The target was UPF0235 protein IBJ06_07685 from Brevundimonas.

Target sequence: MRARLSVRLTPGAAQDQVEGWGTDPNGRPVLKVRVRARPIEGKANEALVRLVADTLGLPRSAVSLVHGDRGRIKRLQITGLREAEVHARLTAL

Starting antibody Fv, numbered sequentially along each chain: VH: QITLKESGPTLVKPTQTLTLTCTFSGFSYSFYPSIDSWIRQPPGKALEWLASISSEDKKFYNPSLKSRLTVTKDTSKNQVVLTMTNMDPVDTATYYCARISYPDSGYWGQGTLVTVSS VL: DIQMTQSPSSLSTSVGDRVTITCRASQDIDDFLAWYQQKPGKAPKLLIYDADFLASGVASRFSGSGSGTDFTFTISSLQPEDVATYFCQQLGSTNRTFGQGTKLEIK

Folding the sequences together gives this model.
């Protein structure tokens, strides 16, 4: 079971937070996420992966960054849940 | 599951304005972001994207047709409306509406053939 | 404007054969590419999005790969019900361009 998740990441925020669903500038669906970590040396990406894994109730190894160099939009791959279940858990926040 | 249906005139004269309505019915993942699109396909030819409107009311238009297109949304009626001005016989095509929504992407209507002739 | 060049324009093969279709984007679209199947008289059906991710309910014989500008769609073992026209679509910009299509037939 695999799922794909697009995230608009805001680093250097006051809190780590999954803010909810939105769209990117091209109208594509994204999950909005804030992390305290600064956008240096991959620290914001690491914080993102940890936050999403914790939020989904999954081990860190089940969440990976598939594409991380497209500005603020990150692409995550999630193993162990179907896409519908990932969405349900993220919507229930 | 969600169902999409295109409605509007099937015959239009040159220079007239076409208005097409896409009506959504059935359950939807209203908590998800979505983007609704209009796409056309001339008989035997490739698909051509026309316009899109997001759940946040952002609008996007095919640049080559932008001056002729308007897309709007009426959430109270579960409808998305396309208006295309100054119709010409080359605009004869099957017109589709489509919605992208997580987790199931790619819902399409059956399409409606619009013929433009004198 | 991002143009999509799809090849071949038509293809005729036998049941059980491996089918390969390609799309090339005129600009880098990362992995924002979808593949559709369209049967005569029907609306297109989404098979693959994000270049390599199967849509829900799509058979595992369909796969996709690529990133940047070069993308490949594969049917590992052609079935009779796979007779259709196949299209790619780029979603890397606000102008969501389709390829010209590949008509797939069985010999």
């Amino acid at each position: 079971m695999r799922a794909r998740l697009s995230v608009r990441l805001t680093p250097g925020a006051a809190q780590d937070q999954v803010e909810g669903w939105g769209t990117d500038p091209n109208g594509r669906p994204v999950l909005k996420v804030r992390v305290r970590a600064r956008p240096i040396e991959g620290k914001a990406n690491e914080a993102l992966v940890r936050l999403v894994a914790d939020t989904l109730g999954l081990p860190r190894s089940a969440v990976s960054l598939v594409h991380g160099d497209r500005g603020r939009i990150k692409r995550l791959q999630i193993t162990g849940l179907r896409e519908a279940e990932v969405h349900a858990r993220l919507t229930a926040l | 599951q969600i169902t999409l249906k295109e409605s509007g005139p099937t015959l239009v004269k040159p220079t007239q304005t076409l208005t097409l309505t896409c009506t959504f019915s059935g359950f939807s993942y209203s908590f998800y972001p979505s983007i609704d699109s209009w796409i056309r396909q001339p008989p035997g030819k490739a698909l051509e994207w026309l316009a899109s409107i997001s759940s946040e009311d952002k609008k996007f238009y095919n640049p080559s047709l932008k001056s002729r297109l308007t897309v709007t949304k009426d959430t109270s009626k579960n409808q998305v409306v396309l208006t295309m001005t100054n119709m010409d016989p080359v605009d004869t095509a099957t017109y589709y509406c489509a919605r992208i929504s997580y987790p199931d992407s790619g819902y399409w209507g059956q399409g409606t053939l619009v013929t433009v002739s004198s | 404007d991002i143009q999509m060049t799809q090849s071949p324009s038509s293809l005729s093969t036998s049941v059980g054969d491996r089918v390969t279709i390609t799309c090339r984007a005129s600009q880098d679209i990362d992995d924002f590419l979808a593949w559709y199947q369209q049967k005569p008289g029907k609306a297109p059906k989404l098979l693959i999005y994000d270049a390599d991710f199967l849509a829900s309910g799509v058979a595992s014989r369909f796969s996709g790969s690529g990133s940047g500008t070069d993308f490949t769609f594969t049917i590992s073992s052609l079935q009779p019900e796979d007779v259709a026209t196949y299209f790619c679509q780029q979603l890397g910009s606000t102008n969501r361009t389709f390829g010209q299509g590949t008509k797939l037939e069985i010999k």

All complexes described here were modeled, and their binding outcomes are predictions rather than measurements.

## Design 1: light-chain aspartates

Light-chain D31T/D50E/D52W ranked far below the starting antibody, which remained the parent, the best design so far. Asp31 and Asp50 had formed salt bridges with target Arg75, and Asp52 with target Arg4. The variant could not be placed reliably on the target. Disrupted charge pairing was a plausible cause, though no single swap could be blamed.

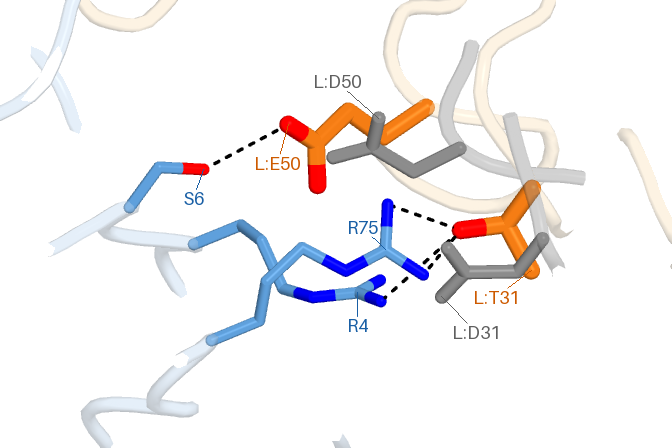
Light-chain D31T/D50E near target Arg4, Ser6 and Arg75, with old side chains in gray, new ones in orange and target residues in blue. Dashes in these pictures mark polar contacts in a single prediction; the text follows the consensus of the predictions, so the two can differ.

## Design 2: heavy-chain position 60

Heavy-chain F60V was predicted to impair binding and was dropped. Phe60, in CDR-H2, had rested against target Asn26 and Gly27, whereas valine made no lasting contact. Hydrogen bonds to target His87 and Arg28 also disappeared, although light-chain Asp50 gained a salt bridge to that arginine. Valine was probably too short to cover the surface reached by the ring.

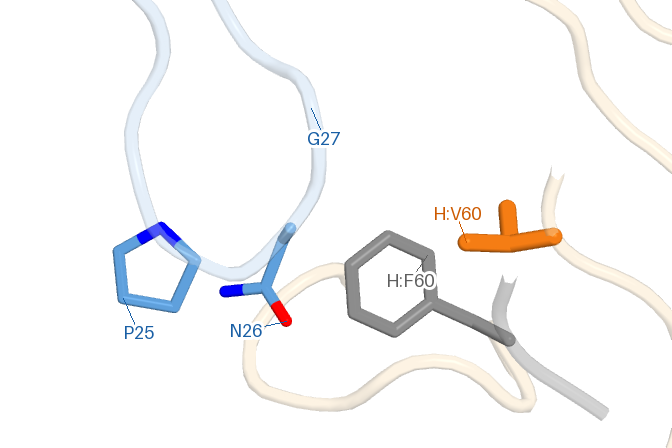
Heavy-chain F60V beside target Pro25, Asn26 and Gly27.

## Design 3: position 32 in both chains

Heavy-chain Y32F with light-chain F32W scored about level with the parent, which was kept. Without its hydroxyl, the heavy-chain ring lost a hydrogen bond to target His87, but still lay against that residue and also reached Trp21. The light-chain tryptophan covered target Arg28 and Arg75 as phenylalanine had. Preserved aromatic packing may explain the tolerance.

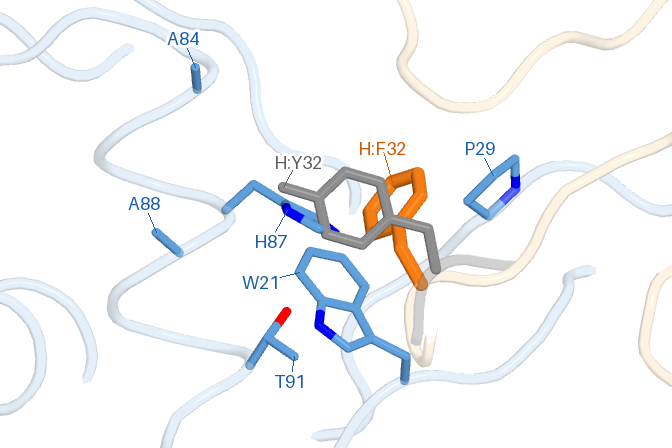
Heavy-chain Y32F among target residues including Trp21 and His87.

## Design 4: light-chain position 91

Light-chain L91E left the ranking essentially unchanged and was not adopted. Leu91, in CDR-L3, had made a backbone hydrogen bond to target Arg28. Glutamate instead formed a salt bridge with that arginine and a backbone hydrogen bond to target Asn26. Packing elsewhere against target Gly22 and Asn26 was lost, perhaps offsetting the new charge pairing.

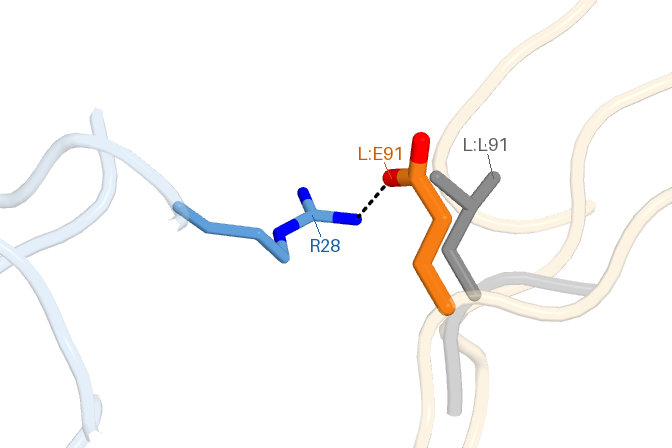
Light-chain L91E next to target Arg28.

## Design 5: CDR-L1 and CDR-L2

Light-chain F32V/D52Y brought neither a predicted gain nor a loss, so the parent stayed. Valine kept the contact with target Arg28 but no longer reached Arg75, and Tyr52 gave up the salt bridge to target Arg4 without finding another partner. Heavy-chain packing shifted toward target Trp21, Thr23 and Arg28 and away from Gly22 and Gly27, which may have compensated.

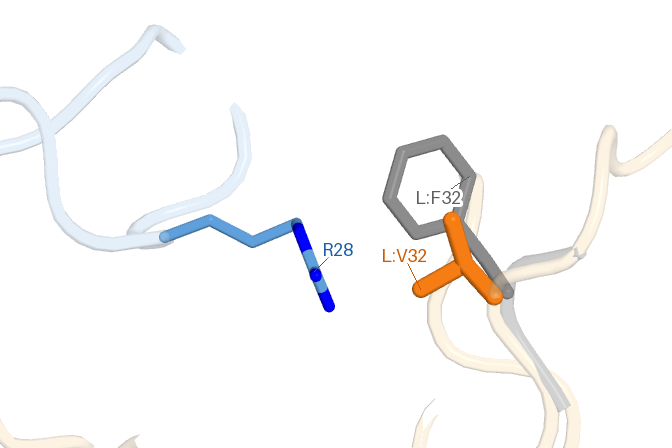
Light-chain F32V by target Arg28, with the parent superimposed on the new pose.

## Design 6: CDR-H2 and CDR-L2

Heavy-chain F60T with light-chain D52K produced a large predicted loss and was discarded. Modeling gave no dependable complex. The swaps removed the ring that had lain on target Asn26 and Gly27 and put a positive charge where aspartate had paired with target Arg4. Lost packing, charge repulsion or both could have been responsible.

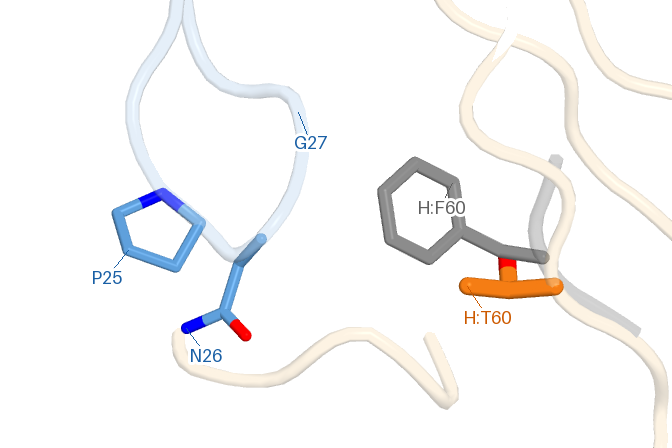
Heavy-chain F60T near target Pro25, Asn26 and Gly27, with the variant superimposed on the parent's pose.

## Design 7: heavy-chain position 102

Heavy-chain Y102F ranked higher and became the parent. In CDR-H3, Tyr102 had contacted target Pro29 and Glu83, whereas phenylalanine settled against His87 on the target's helix. Elsewhere, heavy-chain Lys58 gained a hydrogen bond to the backbone of target Asp24, and heavy-chain Tyr32 lost its bond to His87. Removing the hydroxyl may have let the ring sit more comfortably, since a polar group is costly to bury unless well paired.

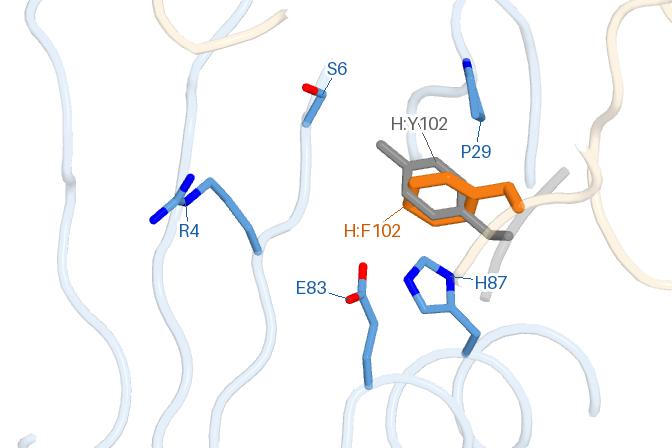
Heavy-chain Y102F with nearby target residues, including Pro29, Glu83 and His87.

## Design 8: polar swaps at packing positions

Heavy-chain I35Q with light-chain F32E/F53D scored far below the parent and was set aside. Ile35 had touched target Gly27, Phe32 had covered target Arg28 and Arg75, and Phe53 had lain along the target strand from Arg2 to Arg4. No trustworthy pose emerged. Acids might seem suited to these arginines, but the result suggested that they could not make up for removing so much nonpolar surface.

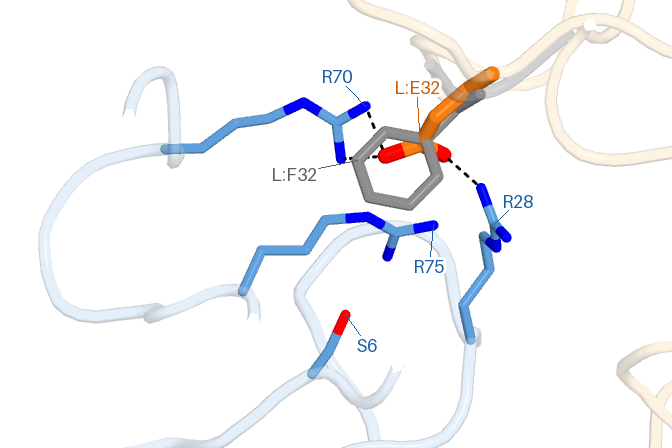
Light-chain F32E amid target Ser6, Arg28, Arg70 and Arg75.

## Design 9: CDR-L1 acids

Light-chain D28S/D31E ranked alongside the parent and was not carried forward. Neither Asp28 in this parent nor its serine replacement engaged the target steadily. Glu31 preserved the salt bridges of Asp31 to target Arg4 and Arg75, as might be expected from a swap that kept the charge. Light-chain Asp52 lost its own bridge to Arg4 at no evident net cost.

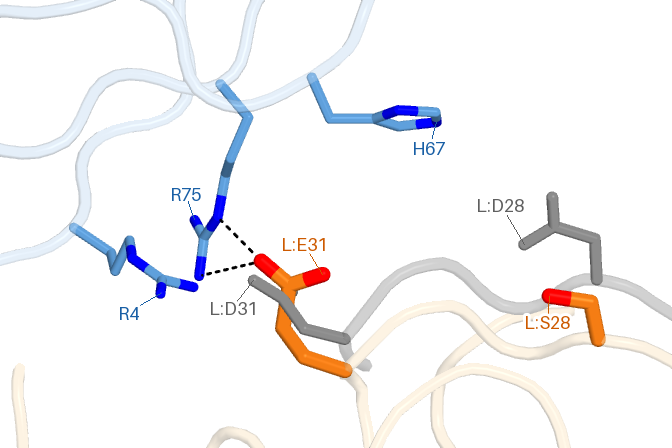
Light-chain D28S/D31E with target Arg4, His67 and Arg75.

## Design 10: CDR-H2, CDR-L2 and CDR-L3

Heavy-chain K58N with light-chain F53W/L91D was predicted to impair binding severely, and the parent stood. Lys58 had hydrogen-bonded to target Thr23 and the Asp24 backbone, while the shorter asparagine only grazed Thr23. Trp53 kept the strand contacts and added target Gln77, and Asp91 retained the backbone bond to target Arg28. Some other light-chain contacts with target Arg4 and Glu83 vanished. The lost lysine bonds may have mattered, but that swap was never tested alone.

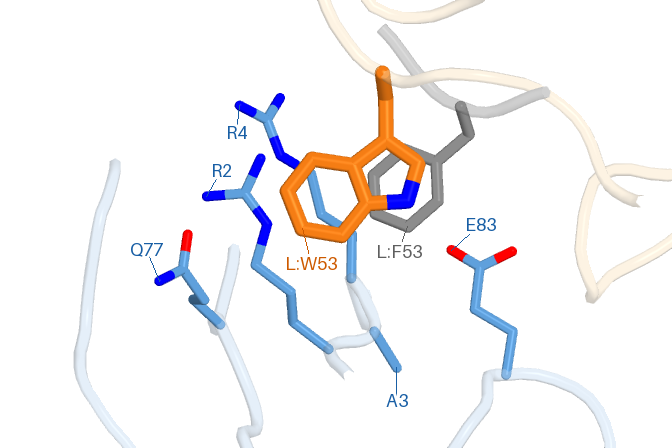
Light-chain F53W alongside target Arg2, Ala3, Arg4, Gln77 and Glu83.

## Design 11: CDR-H1 and CDR-L1

Heavy-chain F31L with light-chain D31S/F32Y gave a large predicted gain and became the parent. Heavy-chain Leu31 merely brushed target Trp21, whereas phenylalanine had leaned on Thr91. In the light chain, Ser31 traded salt bridges with target Arg4 and Arg75 for a hydrogen bond to Arg75 and contact with His67. Tyr32 kept the ring against target Arg28 and Arg75 and added a hydrogen bond to the latter.

Light-chain Asp30 and Asp50 picked up salt bridges to target Arg75 and Arg4, respectively. The hydroxyls may thus have improved the fit around Arg75 while neighboring acids took over the charge pairing, though the swaps' individual shares were unresolved.

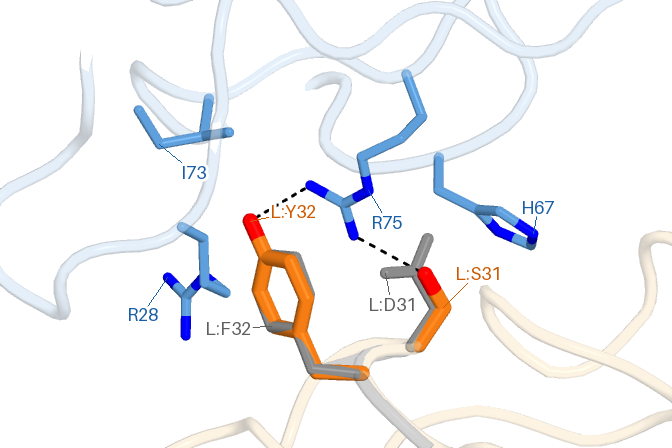
Light-chain D31S/F32Y near target Arg28, His67, Ile73 and Arg75, with the previous parent overlaid on the new pose.

## Design 12: heavy-chain position 56

Heavy-chain E56Q ranked lower and was not kept. Glu56, in CDR-H2, had both packed against and hydrogen-bonded to target Thr23, and glutamine retained only the bond. Light-chain contacts around target His67 also shifted. The carboxylate may have fitted the threonine more closely, but these modest changes did not fully explain the loss.

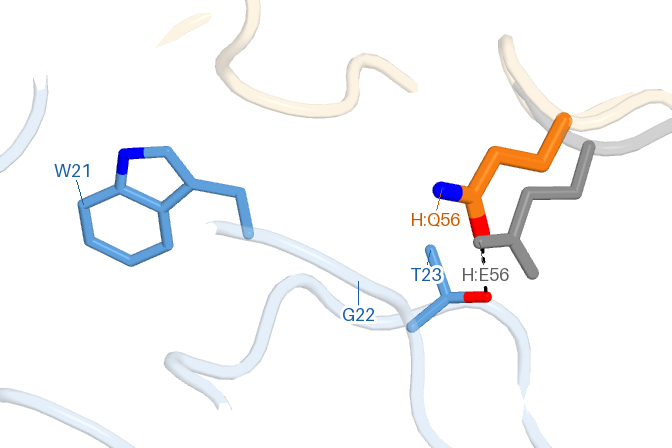
Heavy-chain E56Q beside target Trp21, Gly22 and Thr23.

## Design 13: CDR-H2 and CDR-L1

Heavy-chain S54N with light-chain S31D/Y32F scored far below the parent and was dropped. Heavy-chain position 54 made only glancing contact before and after. The light-chain swaps restored the starting residues: Asp31 again paired with target Arg4 and Arg75, but the hydroxyl bonds to Arg75 disappeared, as did the bridges that Asp30 and Asp50 had gained. This supported a role for the Ser31 and Tyr32 pair in design 11, although an effect of S54N could not be excluded.

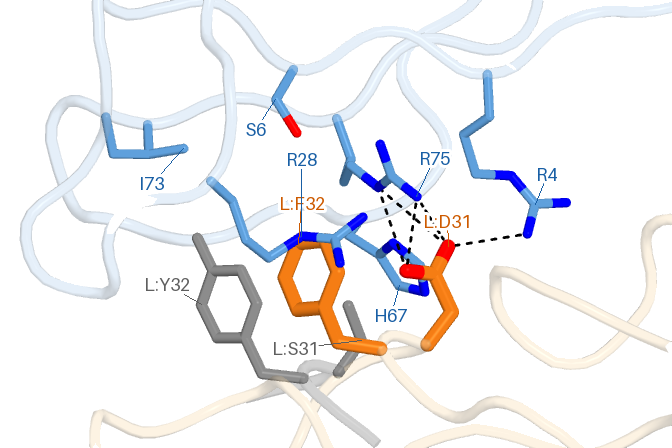
Light-chain S31D/Y32F among target residues including Arg4, Arg28, His67 and Arg75.

## Design 14: heavy-chain phenylalanines

Heavy-chain F60L/F102Y was a predicted loss, leaving the parent in place. Leu60 scarcely reached target Asn26 and Gly27, where the ring had packed. Tyr102 kept contact with target Trp21 and His87, added Leu5 and Ser6, and hydrogen-bonded to the backbone of Arg4 and Ser6. Despite those additions, the outcome agreed with designs 2 and 7, which favored phenylalanine at these positions, so either swap may have contributed.

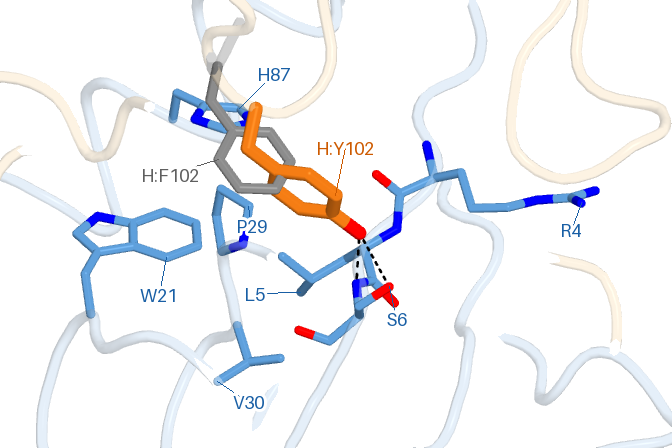
Heavy-chain F102Y surrounded by target residues including Arg4, Leu5, Ser6, Trp21 and His87.

## Design 15: CDR-H3 and CDR-L3

Heavy-chain S105F with light-chain T94G was predicted to improve binding, and both swaps were carried forward. Thr94 had rested on target Asn26, whereas glycine made a backbone hydrogen bond to it. New backbone bonds also linked light-chain Gly92 to target Arg28 and heavy-chain Leu31 to target His87. Glycine's flexibility may have helped CDR-L3 settle against the target. Neither residue at heavy-chain position 105 held a stable contact, so any contribution from that swap went unexplained.

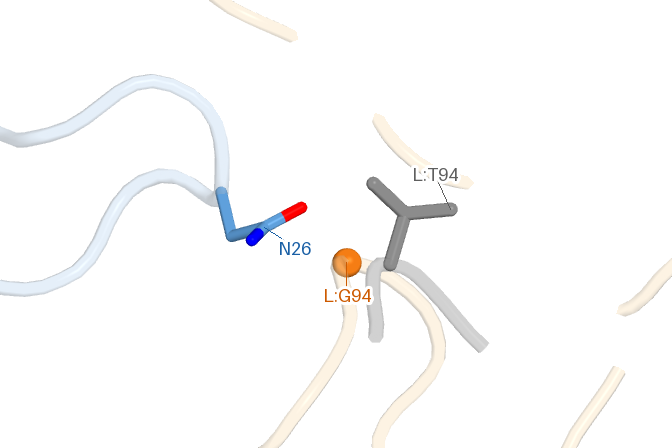
Light-chain T94G next to target Asn26.

## Design 16: CDR-H1 and CDR-L3

Heavy-chain Y32T with light-chain S93Y/R96S roughly tied with the parent and did not replace it. Threonine preserved the packing against target His87 and added a hydrogen bond. Tyr93, like serine, only skimmed target Asn26 and Arg28, while Ser96 lost the arginine's bond to the Asn26 backbone. These effects may have been small or may have canceled.

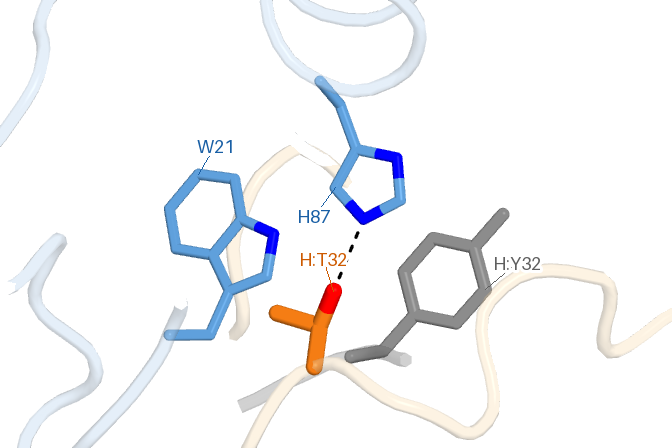
Heavy-chain Y32T with target Trp21 and His87.

## Design 17: light-chain position 30

Light-chain D30S made no appreciable difference to predicted binding, and the parent was retained. The salt bridge to target Arg75 became a hydrogen bond, and light-chain Asp50 replaced Asp52 as a bonding partner of target His67. A neutral polar group seemed sufficient here, perhaps because Arg75 had other partners.

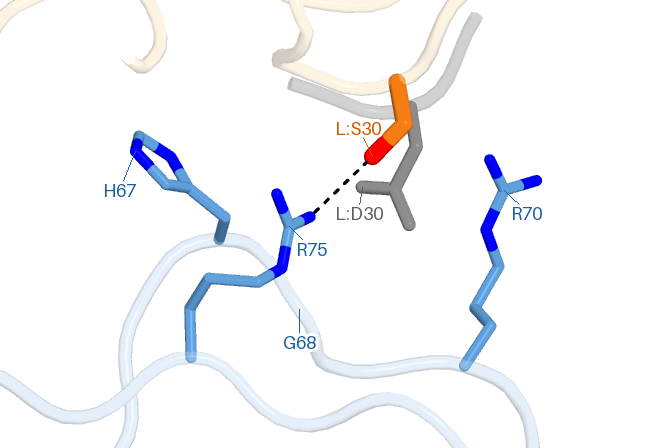
Light-chain D30S near target His67, Gly68, Arg70 and Arg75.

## Design 18: CDR-H2, CDR-L1 and CDR-L2

Heavy-chain F60Y with light-chain S31N/D52L ranked far lower and was discarded. The swaps added a hydroxyl to the ring beside target Asn26 and Gly27, enlarged the residue at His67 and Arg75, and removed an acid paired with Arg4. Crowding or lost polar bonds were possible causes, but the modeled complex was too uncertain to tell.

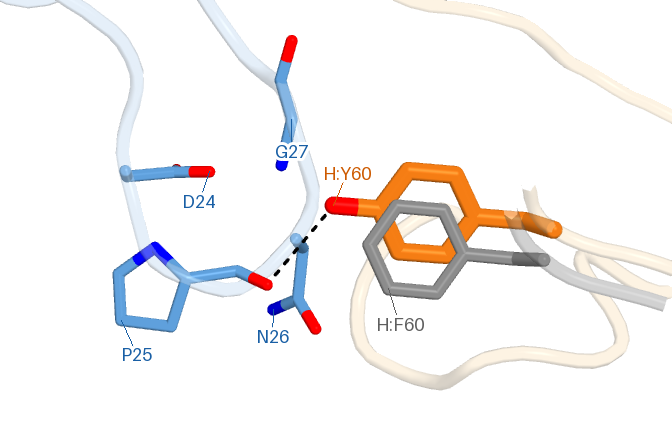
Heavy-chain F60Y beside target Asp24, Pro25, Asn26 and Gly27.

## What the predictions favored

Design 15 was the best overall and ranked far above the start, with a confidently modeled interface. It carried heavy-chain F31L/Y102F/S105F and light-chain D31S/F32Y/T94G.

Final sequence: VH: QITLKESGPTLVKPTQTLTLTCTFSGFSYSLYPSIDSWIRQPPGKALEWLASISSEDKKFYNPSLKSRLTVTKDTSKNQVVLTMTNMDPVDTATYYCARISFPDFGYWGQGTLVTVSS VL: DIQMTQSPSSLSTSVGDRVTITCRASQDIDSYLAWYQQKPGKAPKLLIYDADFLASGVASRFSGSGSGTDFTFTISSLQPEDVATYFCQQLGSGNRTFGQGTKLEIK

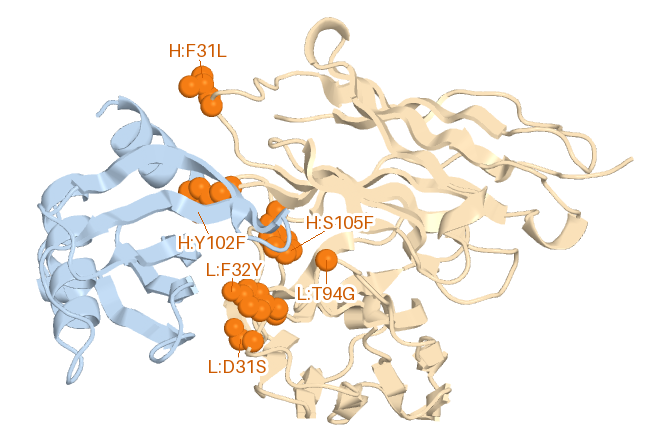
The whole final complex, with the target in pale blue, the binder in pale orange and side chains that differ from the start as orange spheres.

In the heavy chain, the predictions favored phenylalanine at position 102, finally nestled among target Leu5, Trp21, Glu83, Val86 and His87. They also favored phenylalanine at 60 over target Asn26 and Gly27, and glutamate at 56 against target Thr23. Single swaps supported each preference. Evidence for a long hydrogen-bond donor such as Lys58 was less direct.

In the light chain, where the evidence came mostly from combined swaps, the target's arginines were best met by a mixture of rings, hydroxyls and acids. Ser31 and Tyr32 met target Arg75, Asp50 and Asp52 paired with target Arg4, and Phe53 lay along that residue's strand. A flexible Gly94 accompanied backbone bonding to target Asn26 and Arg28. Light-chain positions 28 and 30 and heavy-chain position 32 tolerated the alternatives tried.

The predictions argued against shrinking heavy-chain Phe60, adding a hydroxyl to Phe102 or neutralizing Glu56. They also disfavored making several packing residues polar at once, or changing light-chain Asp50 and Asp52 together with position 31, although Asp52 was dispensable in one combination. Extra salt bridges or hydrogen bonds alone did not reliably bring a predicted gain.